# Designing a minibinder against a YdhG-like protein

The target is a YdhG-like domain-containing protein from Gammaproteobacteria. Its site consists mainly of β-strands and loops, with exposed aromatic and aliphatic side chains, basic residues and a glycine-rich stretch.

Target sequence: MVQLKTQENDASVLEFLNTVANKTRQKDSLVVTELMAKASLERAKMWGGSIIGFGKHHYKYADGRDANICKIGFSPRANSLVFYLGNFEHRQALLNRLGKHRVSGSNGVGCLYINKLDDIDLPVLEEIFNNAFHHSKH

Starting binder, a helical protein of 72 residues: MKIEFELEEEVQDIIFYLRIQRVQGGGKMKELLSEIISIIEKFNPEKDEEILKIIEDNSDPEEILKELKKLQ

Predicted starting complex, target first:
Amino acid sequence: MVQLKTQENDASVLEFLNTVANKTRQKDSLVVTELMAKASLERAKMWGGSIIGFGKHHYKYADGRDANICKIGFSPRANSLVFYLGNFEHRQALLNRLGKHRVSGSNGVGCLYINKLDDIDLPVLEEIFNNAFHHSKH
Amino acid sequence: MKIEFELEEEVQDIIFYLRIQRVQGGGKMKELLSEIISIIEKFNPEKDEEILKIIEDNSDPEEILKELKKLQ
Repeated sequence: MVQLKTQENDASVLEFLNTVANKTRQKDSLVVTELMAKASLERAKMWGGSIIGFGKHHYKYADGRDANICKIGFSPRANSLVFYLGNFEHRQALLNRLGKHRVSGSNGVGCLYINKLDDIDLPVLEEIFNNAFHHSKH
Repeated sequence: MKIEFELEEEVQDIIFYLRIQRVQGGGKMKELLSEIISIIEKFNPEKDEEILKIIEDNSDPEEILKELKKLQ
């Protein structure tokens, strides 16, 4: 294995957030943590060194090893907040209403990037978190 | 234009996103995304820019897998 997979751990989310040097991003990350906790009814957990995740799915690798992944999460980065939401219902319509953002990949598939919460509509972001976590339209 | 550690972070972000998407999907999509993740995880970091271009240029997982296999 060339790289270790990012895994859930017991490091403190609040201690991690205190290390975020940009004060706006630190404050925005606390708001996102609260909104994701509200949407999920889960406690925030660290995943790897910099991802804050909510909920958990258990799965197996092809070689039989067990693993977990969070249902939704985010990471504060130097220039933005990165959101790991997978696919979710009404994705394009919600993103069209969200405000200033970027997505990786063509057609808006991939991670969602937001520079700061002042650039977006928080109620729309909260609806995005709800739709991503609950995965209700399969 | 991106420096190398930013490319590595972005590839890791995509892997984490795909791990979530894989669980959300089922059947053939799950298998397809599993193969994509496995291939990306095996690449040397010097391939990161090419990986990111493949992801950016293609939205269909089958096309992404096809392009990643060419890169191997």

Helix 1 of the binder made most of the starting contacts. Its E9 and D13 paired with target R77, F16 and I20 lay against target I69 and Y84, and R19 and Q24 hydrogen-bonded to the target backbone.

All structures and binding effects described here were computed, and none was measured. Each variant was made from the working design, the best so far, and compared with it. Mutations always refer to the binder.

## Y17G, R19Y and Q24R

These helix 1 mutations weakened predicted binding. No reliable pose emerged, so the new contacts are unknown. Y17 had covered target G86, G110 and C111, while R19 and Q24 had bonded to the target backbone. Glycine removes packing surface and tends to destabilize helices, but any of the three could have been responsible.

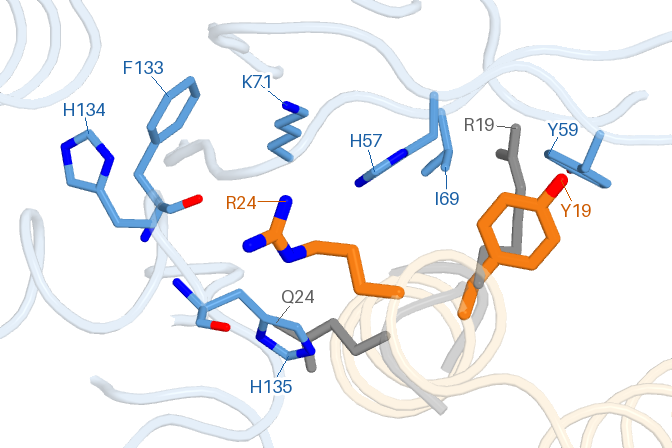
Q24R and R19Y laid onto the earlier pose near target Y59, I69 and K71, with old side chains gray, new ones orange and target residues blue. The close-ups each come from a single predicted structure, whose polar contacts are dashed; the text follows the consensus of the predictions, so the two can differ.

## F16V, Q24K and G25S

With F16V and Q24K in helix 1 and G25S in the following loop, computed binding went up. Valine kept phenylalanine's contacts with target T6, I51 and Y84 but gave up W47, I69 and C70. K24 retained backbone hydrogen bonds to target L85 and N87, added one to A132 and touched H135. Lysine's long reach and ammonium group may suit these carbonyls. Position 25 made no lasting contact either way. All three were carried forward, their separate contributions unresolved.

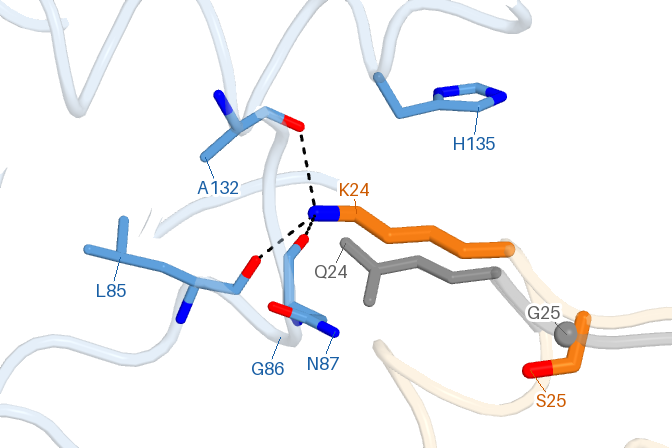
Q24K and G25S with target L85, G86, N87, A132 and H135.

## I55M

I55M, in helix 3, left predicted binding about the same. Isoleucine had grazed target V109, and methionine only brushed G105 and S106. Trading one marginal contact for another apparently mattered little, and I55 stayed.

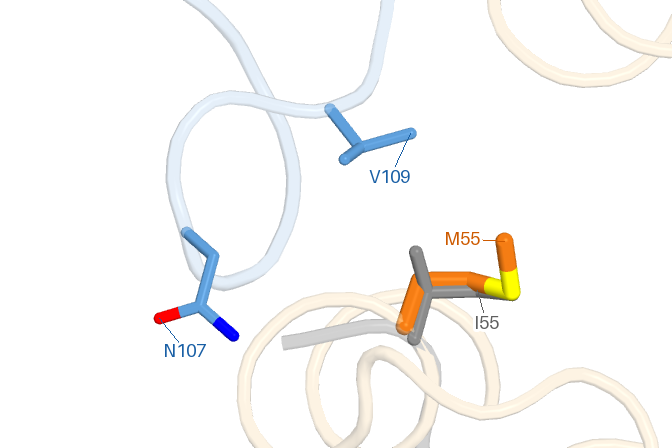
I55M near target N107 and V109.

## Q12T, V16R and I55L

Combining Q12T and V16R in helix 1 with I55L in helix 3 gave a variant that scored far below the working design. It could not be placed with confidence. Q12 and I55 had been peripheral, whereas V16 had sat against target T6, I51 and Y84. A long, charged arginine on that largely nonpolar patch is the likeliest cause, though it was not tested alone.

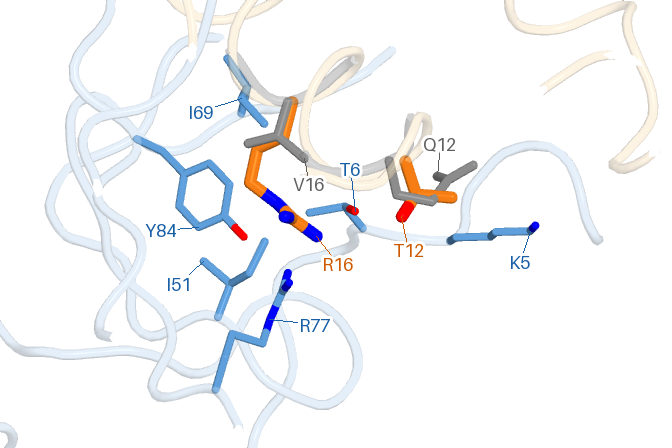
V16R and Q12T overlaid on the earlier pose, with target T6, I51 and Y84.

## Y17N

The helix 1 variant Y17N was expected to be a stronger binder. Tyrosine had rested on target G86, V109, G110 and C111. Asparagine kept the C111 contact and hydrogen-bonded to the backbone of target L85, G86, G108, V109 and G110. Glycine-rich loops leave their backbone accessible, and a compact amide that both donates and accepts hydrogen bonds probably matches them better than a ring. Binder L18 also gained contact with target V109. N17 joined the working design.

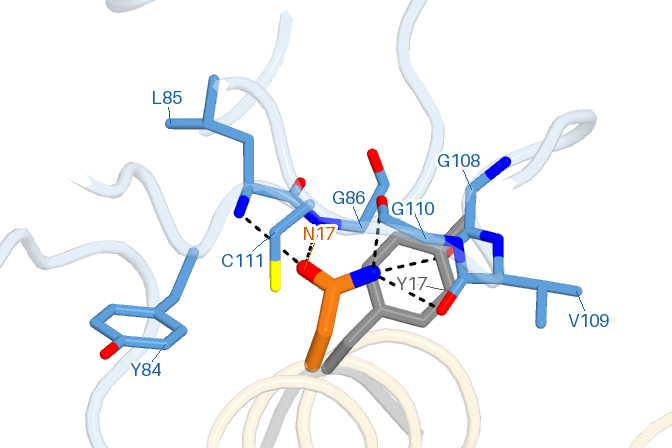
Y17N among target L85, G86 and G108 through C111.

## E49K and E56Q

Computed binding hardly moved with these helix 3 mutations. Position 49 had no persistent target contact with either charge. Q56 settled against target S104, which glutamate had only skimmed, with no evident benefit. The pair was not kept.

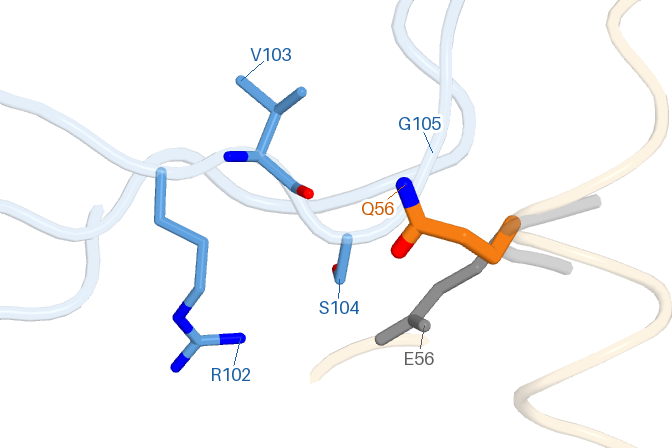
E56Q beside target R102 through G105.

## D13S and I20V

Shortening these two helix 1 side chains made predicted binding much weaker. D13 had formed a salt bridge with target R77 and hydrogen bonds with Y84 and Y113. Serine, being neutral, kept only a hydrogen bond to R77 and packing on Y84. V20 still touched target Y84 and picked up L85, but lost C70 and K71. Both the polar and the nonpolar losses may have contributed.

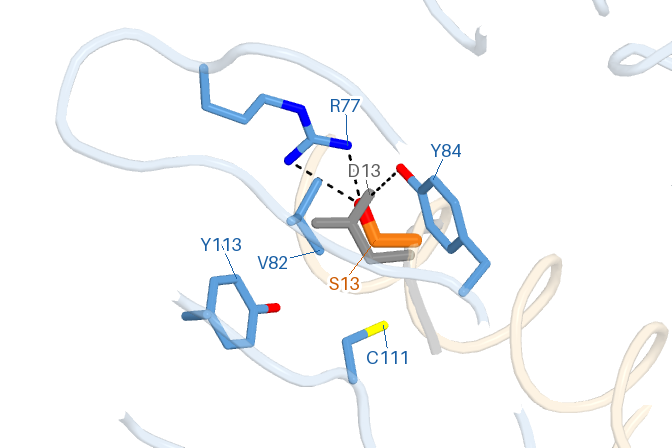
D13S with target R77, V82, Y84 and Y113.

## E10Q

E10Q, in helix 1, was strongly disfavored by the calculation. Glutamate had formed a salt bridge with target R102, while the similarly sized but neutral glutamine found no stable partner. Farther along the helix, Q21 and K24 lost their hydrogen bonds to target N87. The drop may reflect losing the ion pair with little to compensate, together with these wider shifts.

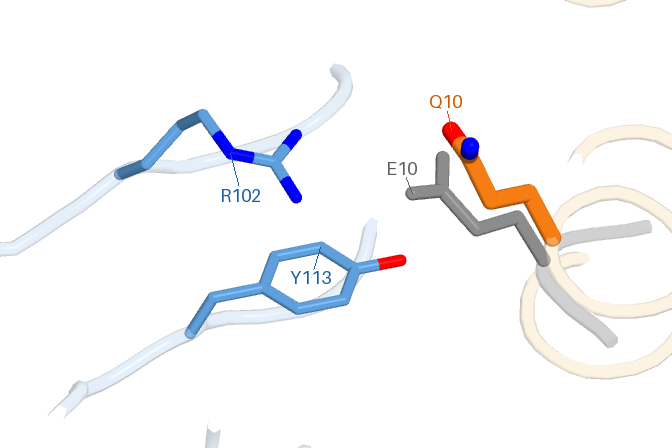
E10Q near target R102 and Y113.

## E6I, D13K and K30R

Computed binding went down sharply with E6I and D13K in helix 1 and K30R in helix 2. No dependable pose was found. E6 had been free of the target, and K30 had leaned on target Y59. D13K would replace the acidic partner of target R77 with a like charge. That makes it the main suspect, consistent with the variant containing D13S, although neither isolated this position.

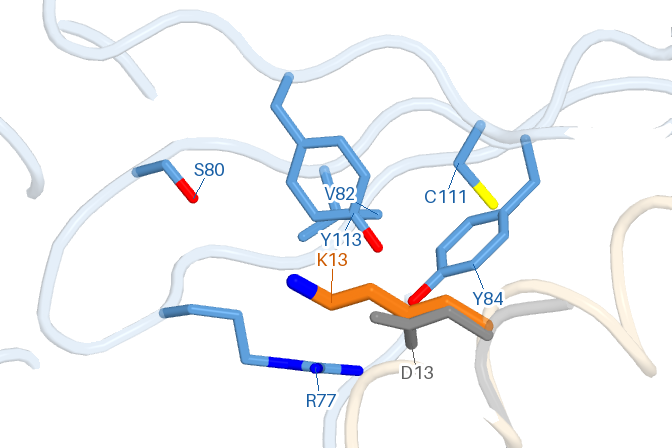
D13K superimposed on the earlier pose, with target R77, Y84 and Y113.

## E4S

E4S, near the start of helix 1, scored level with the working design. Neither side chain engaged the target, and new contacts between binder R22 and target Y61 brought no evident advantage. E4 remained.

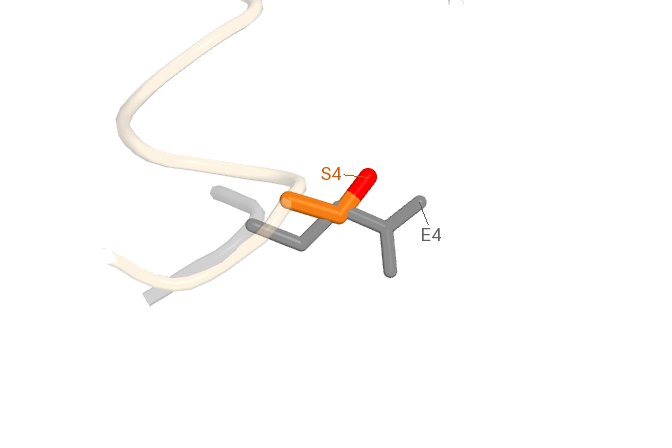
E4S, with no target residue close enough to be drawn.

## E6D, E10F and Q21F

Predicted binding was essentially unchanged by these helix 1 mutations. Position 6 stayed out of contact. F10 gave up the salt bridge with target R102 but packed against S104. F21 exchanged a hydrogen bond to target N87 for packing across G86, N87, G108 and V109. Unlike E10Q, this variant tolerated losing the ion pair, perhaps because the rings compensated. It was not adopted.

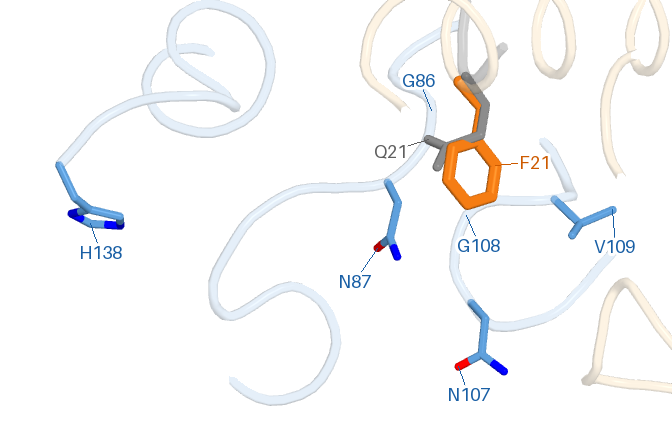
Q21F beside target G86, N87, G108 and V109.

## N17Y and R22H

This helix 1 pair scored below the working design. The restored tyrosine lay across the target's glycine-rich loops but hydrogen-bonded only to G108, sacrificing most of asparagine's network. H22 packed against target Y59, as arginine had. Given the earlier Y17N result, the reversal at position 17 probably explains the decline.

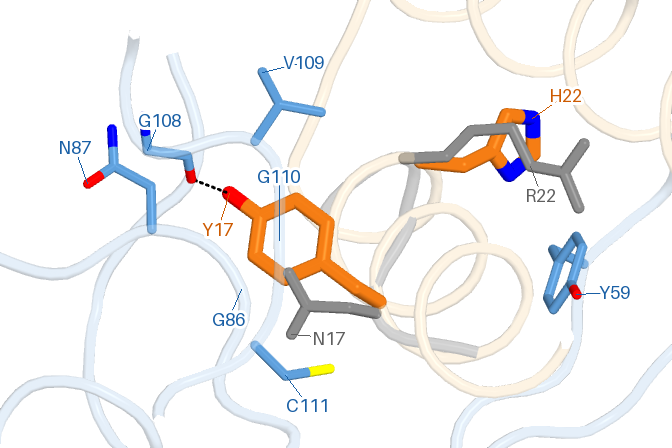
N17Y and R22H with target Y59, G86 and G108 through C111.

## V23A and E56Q

The calculation favored V23A in helix 1 combined with E56Q in helix 3. Alanine touched target H57, as valine had, and Q56 again rested more fully on target S104. Since E56Q had made no difference alongside E49K, V23A may be the contributor, but it was never tried alone. Alanine suits helices better than valine does, though the contacts offer no clear explanation. Both mutations were retained.

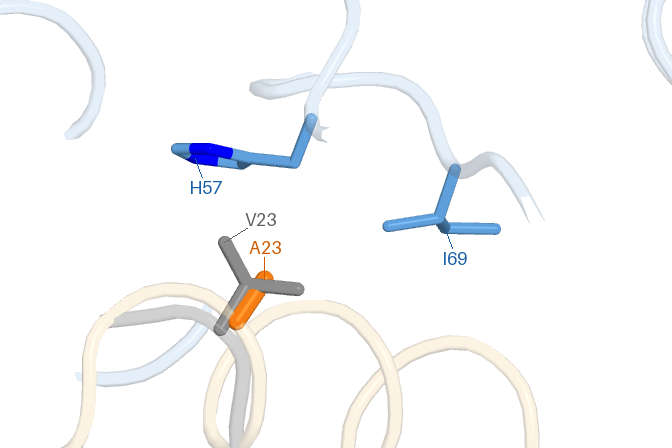
V23A next to target H57 and I69.

## N17D, R19L and K24F

With these helix 1 mutations, the variant was expected to be a far weaker binder. It also adopted a different pose. D17 moved to target G48 through I51, L19 to L4, Y61 and R65, and F24 to I69 and Y84 through G86. The three original side chains had all hydrogen-bonded to the target backbone, and none of the replacements can donate such a bond. Losing these anchors together plausibly dislodged the helix.

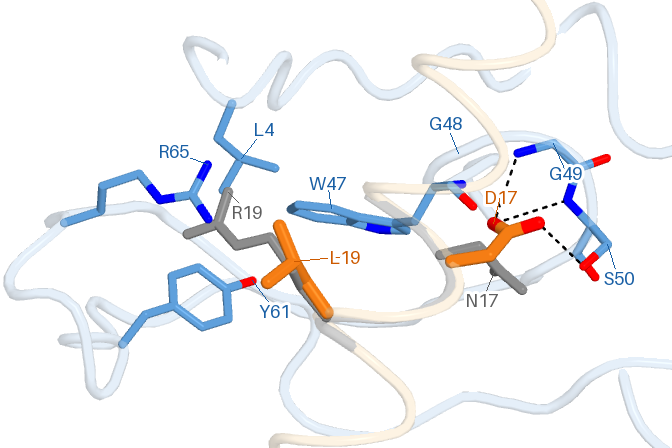
N17D and R19L, with the old binder laid onto the new pose near target L4, G49, S50 and Y61.

## I20L and I55P

I20L in helix 1 and I55P in helix 3 sent computed binding steeply down. Leucine kept target I69 and Y84 but exchanged C70 for K71. Proline lost isoleucine's packing on target V109 and only grazed S106 and N107. Binder N17 and R19 also lost hydrogen bonds to target G108 and T6, respectively. Proline may have distorted its helix, or leucine's different branching may have shifted helix 1.

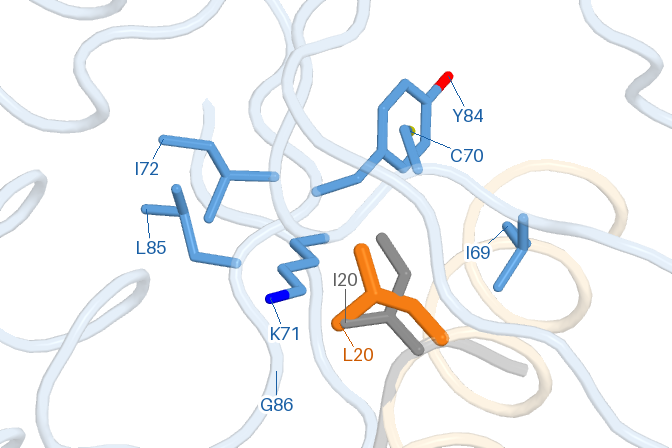
I20L among target I69, C70, K71 and Y84.

## E41Q

E41Q, in helix 2, had no appreciable effect on predicted binding. Glutamate had only brushed target L4, and glutamine made no regular contact, so this charge seemed dispensable. The working design was left as it was.

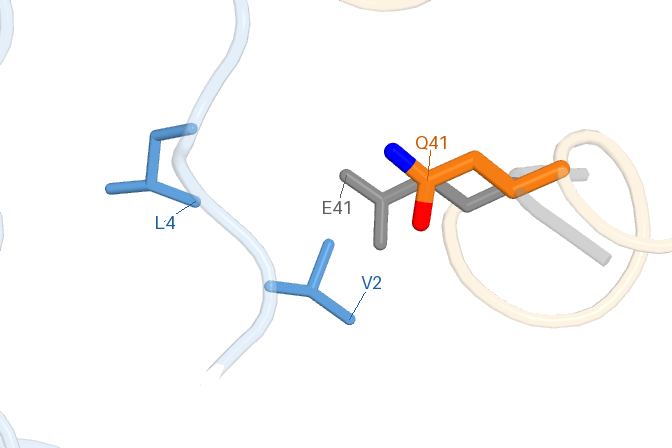
E41Q near target V2 and L4.

## The final design

The best design carried F16V, Y17N, V23A, Q24K, G25S and E56Q. Its predicted binding was far stronger than the starting binder's, and its interface was modelled with confidence.

Final sequence: MKIEFELEEEVQDIIVNLRIQRAKSGGKMKELLSEIISIIEKFNPEKDEEILKIIQDNSDPEEILKELKKLQ

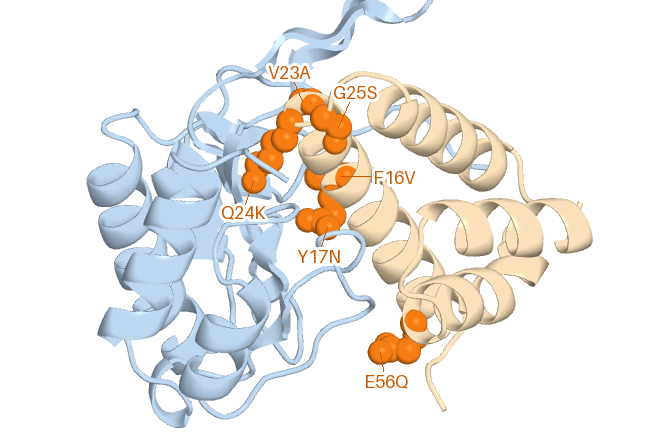
The final complex, with the target pale blue, the binder pale orange and side chains that differ from the start shown as orange spheres.

## What this target wants from a binder

The predictions favored one helix carrying acidic, nonpolar and hydrogen-bonding side chains. At its acidic end, E9 and D13 met target R77, and E10 met target R102. In the middle, V16 and I20 supplied branched aliphatic surface against target Y84 and its neighbors. The clearest preference was for asparagine at position 17, a small, neutral amide that engaged the target's loop backbone. R19 and K24 added long donors that reached other backbone groups. A small residue at position 23 may also help.

The calculation disfavored tyrosine at position 17 relative to asparagine, and neutralizing E10 without compensating contacts. Evidence from combined mutations also argued against removing or reversing the charge of D13, placing a charge at position 16, reshaping I20, putting proline in helix 3, and stripping the donors from positions 17, 19 and 24. Peripheral positions such as 4 and 41 offered little predicted gain.